Side-chain substitutions in a minibinder against a DUF302 protein

The target was a DUF302 domain-containing protein from the Asgard group.

Target sequence: MVDILKKELKMDFDSAVTRVEKIVSEEGFTVMLTKPIDEIFKKKLGLKEYPKYTTILACGAKFAKAAMDVSKDVGLLFPCSFVVYEEGNKIYVSHSSIMKIAPEIGFASYEEMKPVIEMTGKAVHTAWDRL

Starting binder sequence: SDGLTPEEFEAMKKILLPEMDAKYKIVMKLGTDAIQDASDAGDSKEYIQFLKQMKRNAKILYKKATKRYKKNEMGTRKFKAVLMIIHKIYLILA

Predicted starting complex, target first:
């Protein structure tokens, strides 16, 4: 069972992306790449009607090390992603924990990953409360 | 078994294994092109290494998941999860 965090952001789309980048960066992650998927779809596939959708790729060195100390193969799931998207005239941010996914797909035991899941989960939930 | 009968499980393998193979081939081509484009544009060494790592991750995920799924050592739900991770890499490299 993989949990998803999802929350409406009461601001315009570009402000939402900037705020997620800021808050995530302040809570132990480094934003590596912010990718406007809807613009890529428009440019490469001609999809002018696709709703705004941006993927924010982030990684925390402390979290990455803790995960890789349990199992090197967990690194195959990096980086974490946060998505900001428009749906029904509302702006949402969403996140699913790759640390929770790792035991579900057999890359690590749940019991060994549990401390890592809790540590990264604390950081993400702190960010969520600030968003 | 993900709630599938053995017959349903084998039917899903016949659908999902080709889908995974096709996605993987696209990801590898996009990765090669993205690395070349970044190099030609003079992008940072760090960004080029990130693209190379994404391409390598897709290869390892593909090989491990496909091997286990063919051997019935991974359920369909878990295989779909790996396919979605490879799709994330597709979006990164696109």
């Amino acid at each position: 069972m993989v949990d998803i965090l999802k929350k409406e952001l009461k601001m315009d789309f570009d402000s939402a992306v900037t705020r997620v980048e800021k808050i995530v960066s302040e809570e132990g992650f480094t934003v590596m790449l912010t990718k406007p998927i809807d613009e890529i779809f428009k440019k490469k596939l001609g999809l002018k009607e696709y709703p705004k959708y941006t993927t924010i790729l982030a990684c925390g060195a402390k979290f990455a090390k803790a995960a890789m100390d349990v199992s090197k193969d967990v690194g195959l799931l990096f980086p974490c992603s946060f998505v900001v998207y428009e749906e029904g005239n509302k702006i949402y941010v969403s996140h699913s924990s790759i640390m929770k996914i790792a035991p579900e797909i057999g890359f690590a035991s749940y019991e060994e990953m549990k401390p890592v899941i809790e540590m990264t989960g604390k950081a993400v939930h702190t960010a969520w409360d600030r968003l | 078994s993900d709630g599938l009968t053995p017959e349903e499980f084998e039917a899903m393998k016949k659908i999902l294994l080709p889908e995974m193979d096709a996605k993987y081939k696209i990801v590898m081509k996009l990765g090669t092109d993205a690395i070349q484009d970044a190099s030609d544009a003079g992008d940072s060494k760090e960004y080029i290494q990130f693209l190379k790592q994404m391409k390598r991750n897709a290869k390892i995920l593909y090989k491990k998941a496909t091997k286990r799924y063919k051997k019935n050592e991974m359920g369909t739900r878990k295989f779909k999860a790996v396919l979605m991770i490879i799709h994330k890499i597709y979006l990164i490299l696109a």

All structures and changes in binding described here came from calculation, not from experiment.

Round 1 changed the binder from I to K at position 85 and from L to W at position 93. The pair was predicted to weaken binding. In the binder's third helix, I85 had rested against target L77, while L93 had only grazed target K35. The variant could not be placed reliably on the target. A charge beside a leucine was a plausible cost, but the effects of the two substitutions could not be separated.

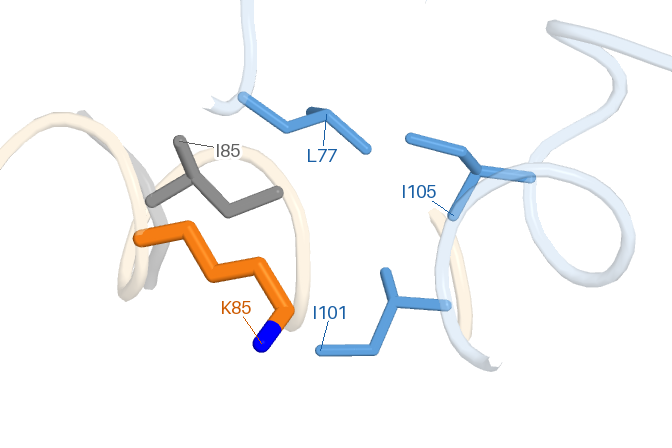
I to K at position 85, overlaid on the earlier pose, with the old side chain gray, the new one orange and target L77, I101 and I105 blue. Each close-up shows one of several predicted models, with close polar atoms joined by dashes; the description keeps to bonds found in a majority of the models.

Round 2 combined R to H at position 77 with A to T at position 94, and computed binding went down. R77, in the third helix, had formed a salt bridge with target E104, and the backbone of the terminal A94 had hydrogen-bonded to target K35. Histidine, shorter and mostly uncharged, would probably sustain that bridge poorly, although no dependable structure emerged and either substitution could have been responsible.

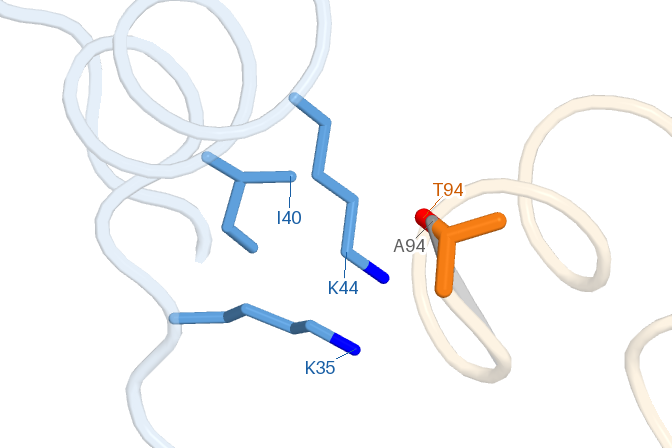
A to T at position 94, overlaid on the earlier pose, with target K35, I40 and K44.

In round 3, F to Y at position 50 was disfavored by the calculation. F50, in the binder's second helix, had lain against target M32 and P79. Tyrosine adds only a hydroxyl, which may have been costly to bury among these nonpolar side chains. The variant's placement was too uncertain to confirm this.

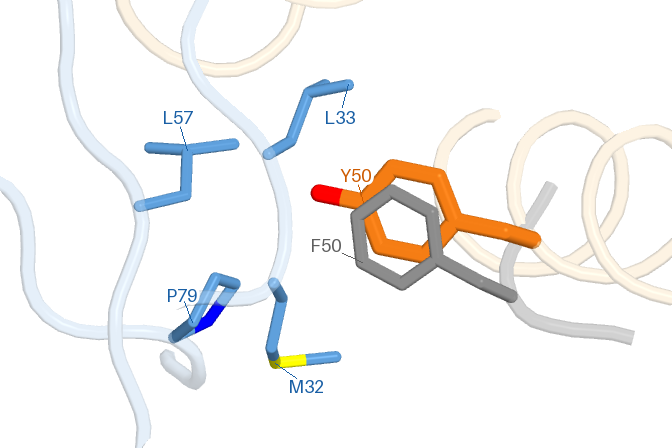
F to Y at position 50, with target M32, L33, L57 and P79.

Round 4, K to E at position 64, was predicted to weaken binding. This second-helix lysine had made a salt bridge with target D73. No trustworthy model of the new complex was obtained, but reversing the charge presumably turned attraction into repulsion.

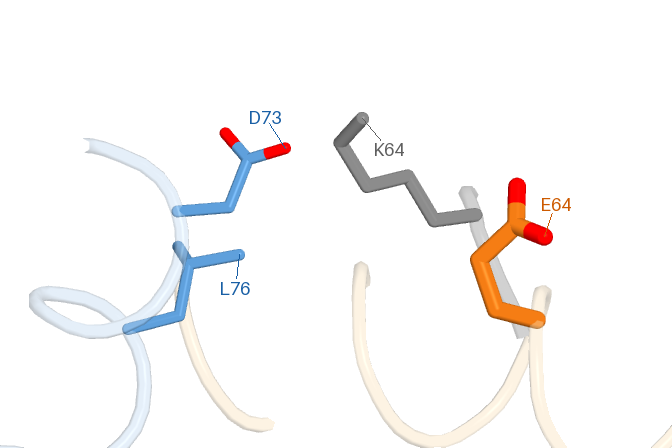
K to E at position 64, with target D73 and L76.

Round 5 tried L to D at position 93, and computed binding fell. The leucine had made only marginal contact with target K35, and the variant had no well-defined bound arrangement, so contacts did not explain the result. Aspartate's poor fit to helices was one possible cause.

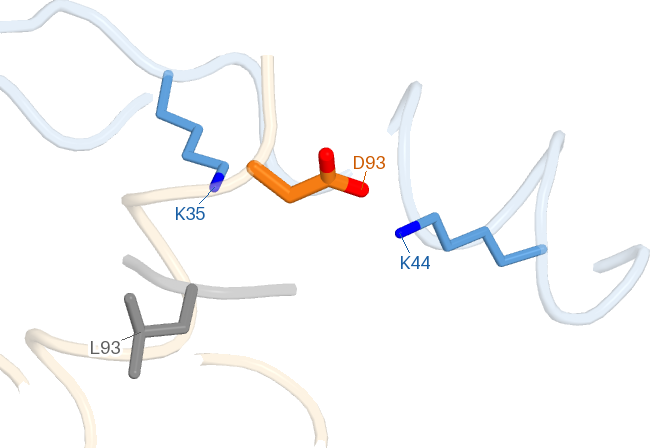
L to D at position 93, overlaid on the earlier pose, with target K35 and K44.

Round 6 paired N to W at position 57 with L to D at position 91. The calculation disfavored the combination. N57, in the second helix, had touched target L76, and L91, in the third, had leaned on target I37. Crowding by the large ring or a charge against isoleucine could each have hurt, and there was no reliable model to distinguish them.

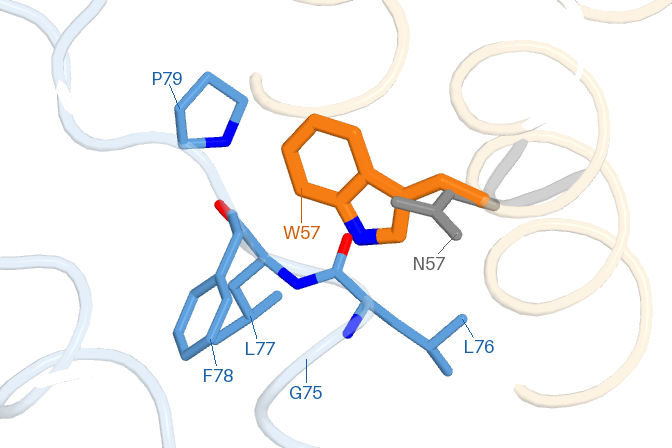
N to W at position 57, overlaid on the earlier pose, with target G75 through P79.

With K to N at position 78 in round 7, computed binding went down. From the third helix, K78 had lain along target E104 and I105. Lysine offers a long hydrocarbon stem as well as a charge, and asparagine may have been too short and polar to replace it. Where the variant sat remained unclear.

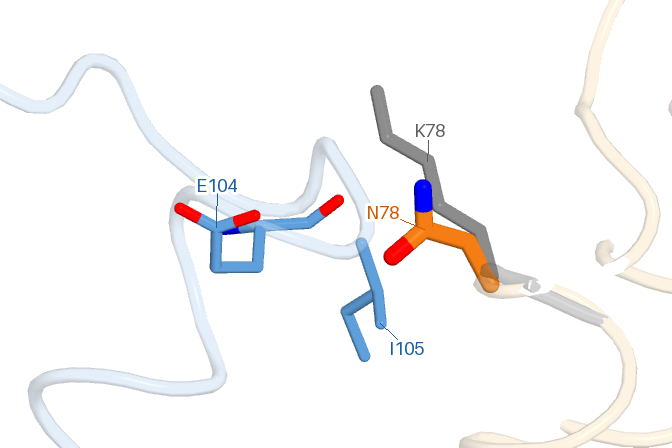
K to N at position 78, overlaid on the earlier pose, with target E104 and I105.

Round 8 tested N to W at position 57 alone, and it was predicted to weaken binding. Again the complex could not be modelled with confidence, perhaps because the space beside target L76 was too small for tryptophan. This substitution was thus unfavorable by itself, leaving the effect of aspartate at binder position 91 unknown. The starting sequence remained the best design so far.

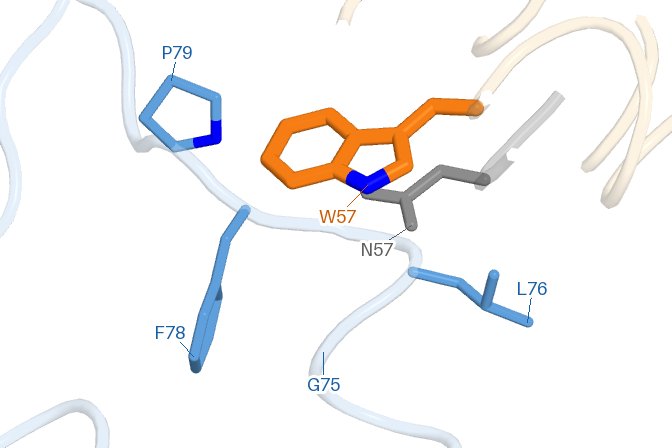
N to W at position 57, with target G75, L76, F78 and P79.

Round 9, K to R at position 64, was predicted to strengthen binding. Arginine kept the salt bridge to target D73 and added contact with target F107, while binder M84 came to rest on target I101. Its broad, flat, positive end probably suited a site with both an acid and an aromatic ring, consistent with the result for glutamate. R64 was carried forward.

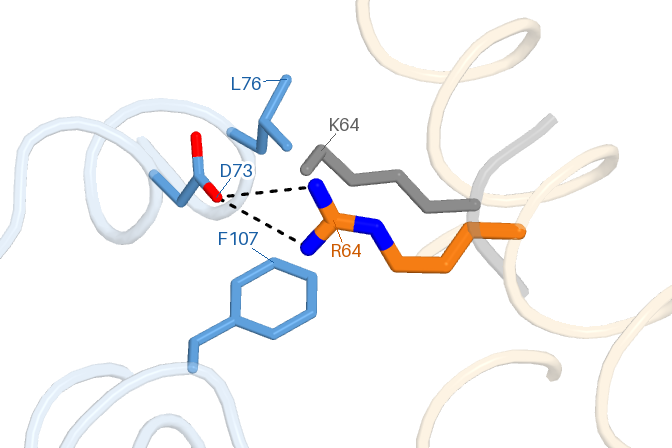
K to R at position 64, with target D73, L76 and F107.

In round 10, A to L at position 94 was favored by the calculation. The binder's last residue retained its backbone hydrogen bond to target K35, and its longer side chain now reached target I37, I40 and F41. Covering this hydrophobic patch was the likely source of the gain, and L94 joined the best design so far.

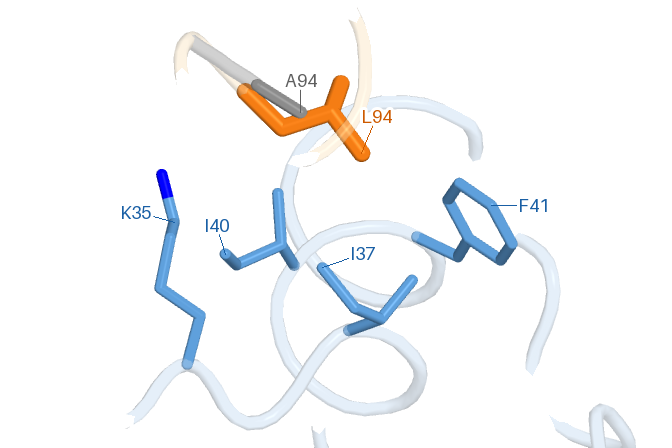
A to L at position 94, with target K35, I37, I40 and F41.

Round 11 introduced A to Y at position 81, and computed binding went up. The third-helix alanine had scarcely reached target I101 and I105. Tyrosine settled against target V2, I101, E104 and I105 and hydrogen-bonded to the backbone of V2. Filling this space while satisfying the hydroxyl apparently outweighed the loss of the bridge between binder R64 and target D73. Y81 was kept.

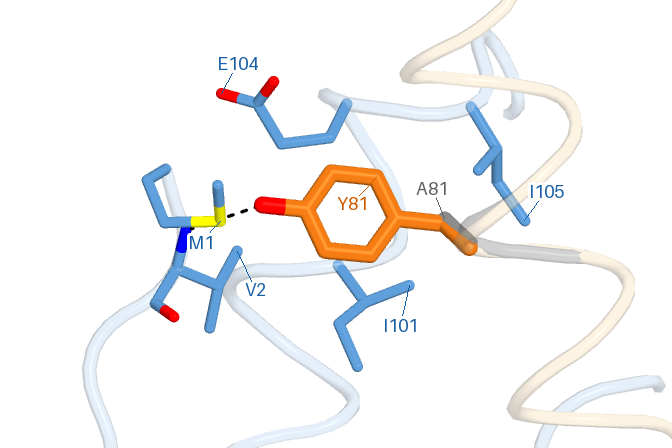
A to Y at position 81, with target M1, V2, I101, E104 and I105.

In round 12, N to Q at position 57 was disfavored by the calculation. In the best design so far, N57 touched target L76 and hydrogen-bonded to its backbone. Glutamine preserved these interactions and added a bond to the backbone of target F78. The binder's R64 bridge also returned, though its I92 lost contact with target P79. The contacts gave no clear explanation, and an added hydrogen bond evidently did not ensure better predicted binding.

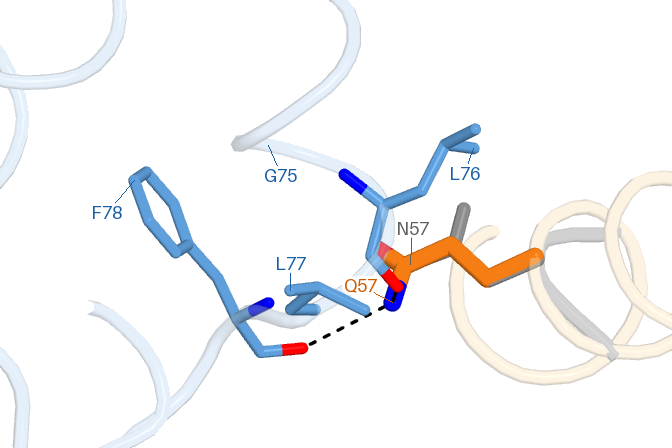
N to Q at position 57, with target G75, L76, L77 and F78.

Round 13 combined I to V at position 92 with L to E at position 93, and computed binding dropped sharply. Near the end of the third helix, I92 had contacted target L57 and P79. The smaller valine kept L57 and the backbone hydrogen bond to target K35 but no longer reached P79. Binder E93, like the leucine, only brushed K35. Elsewhere in the binder, N57 lost its hydrogen bond, F50 met target L57 and R64 regained its bridge. Looser packing at 92 or an acid at 93, as in round 5, could have contributed.

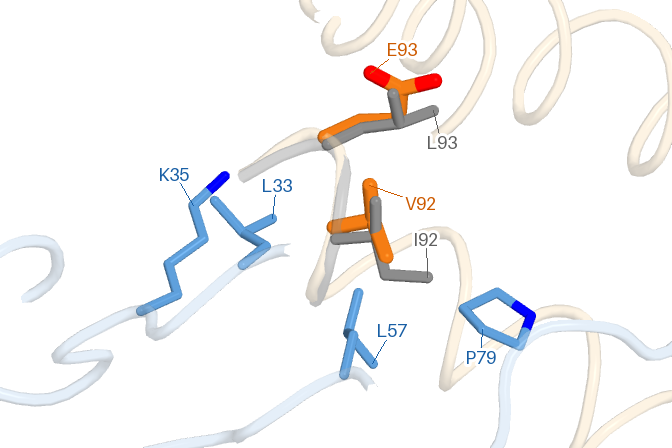
I to V at position 92 and L to E at position 93, with target L33, K35, L57 and P79.

Round 14, L to G at position 94, was predicted to weaken binding greatly. L94 had covered target I37, I40 and F41, with its backbone at this stage bonded to target K44. Glycine left only faint contact with target K35, I40 and K44, and binder Y81 lost touch with target I101, although the R64 bridge re-formed. Together with round 10, this pointed to the value of a sizeable hydrophobic side chain at the terminus.

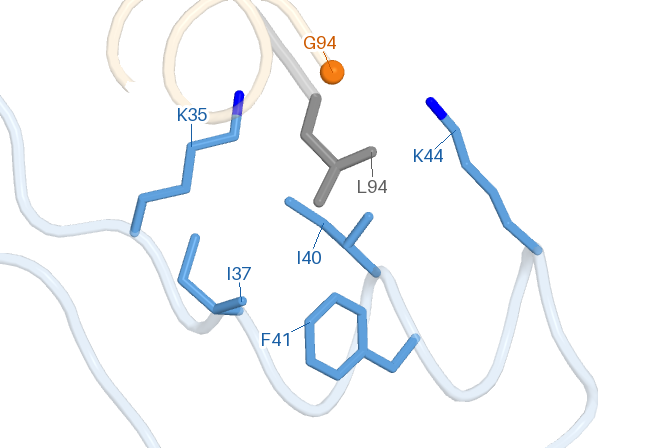
L to G at position 94, with target K35, I37, I40, F41 and K44.

In round 15, L to H at position 93 left computed binding essentially unchanged, and leucine was retained. Both side chains merely skimmed target K35. As in round 13, the binder regained the R64 bridge and lost both the N57 hydrogen bond and the contact of I92 with target P79. Those shifts alone therefore seemed insufficient to explain that round's large drop.

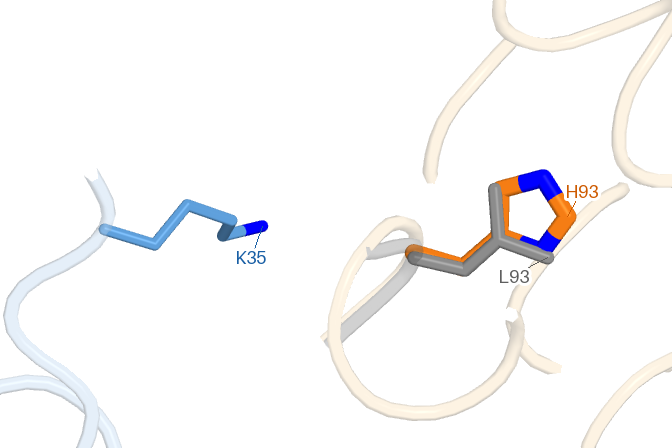
L to H at position 93, with target K35.

Round 16 joined K to A at position 78 with I to M at position 85, and the calculation strongly favored the pair. K78 had lain against target E104, whereas alanine hardly reached E104 or I105. M85 kept isoleucine's contact with target L77 and extended to target I101. Binder R64 recovered its bridge but left target F107, and binder N57 lost its hydrogen bond. Flexible methionine may have fitted the nonpolar surface better, and alanine, unlike the earlier asparagine, may have steadied the helix. Neither was tested alone, so the credit belonged to the pair, and both were kept.

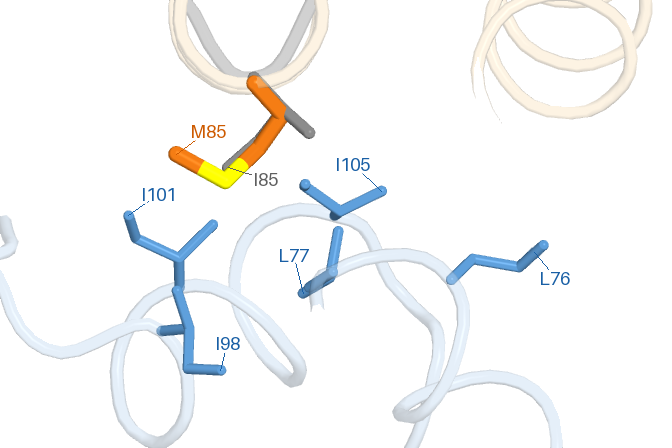
I to M at position 85, with target L76, L77, I98, I101 and I105.

The best design overall came from round 16. It carried R64, A78, Y81, M85 and L94, and was predicted to bind far better than the start.

Final binder sequence: SDGLTPEEFEAMKKILLPEMDAKYKIVMKLGTDAIQDASDAGDSKEYIQFLKQMKRNAKILYKRATKRYKKNEMGTRAFKYVLMMIHKIYLILL

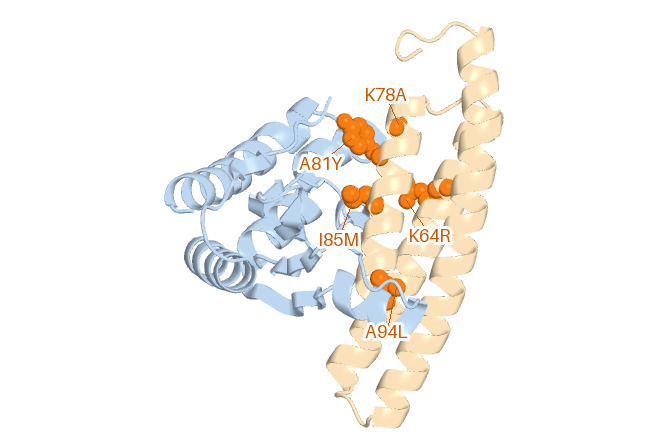
The final complex, with the target pale blue, the binder pale orange and side chains that differ from the start as orange spheres.

The predictions favored a binder that covered the target's hydrophobic surfaces using its second and third helices and its terminus. They preferred tyrosine at 81 against target V2, I101 and I105, leucine at 94 against target I37, I40 and F41, and methionine at 85 against target L77 and I101, accompanied by alanine at 78. Binder F50, M54, I60, L61, V82, M84, L91 and I92 completed the nonpolar face. Polar support came from the binder's compact N57, its K88 bonded to the target backbone, its own backbone bonded to target K35, and arginines at 64 and 77 facing target D73 and E104.

The calculations argued against an acid at binder position 64, tyrosine at 50, tryptophan or glutamine at 57, asparagine at 78, aspartate at 93 and a very small residue at 94. Lysine at 85, aspartate at 91, histidine at 77, valine at 92, tryptophan or glutamate at 93 and threonine at 94 were also suspect, though each was disfavored only as part of a pair.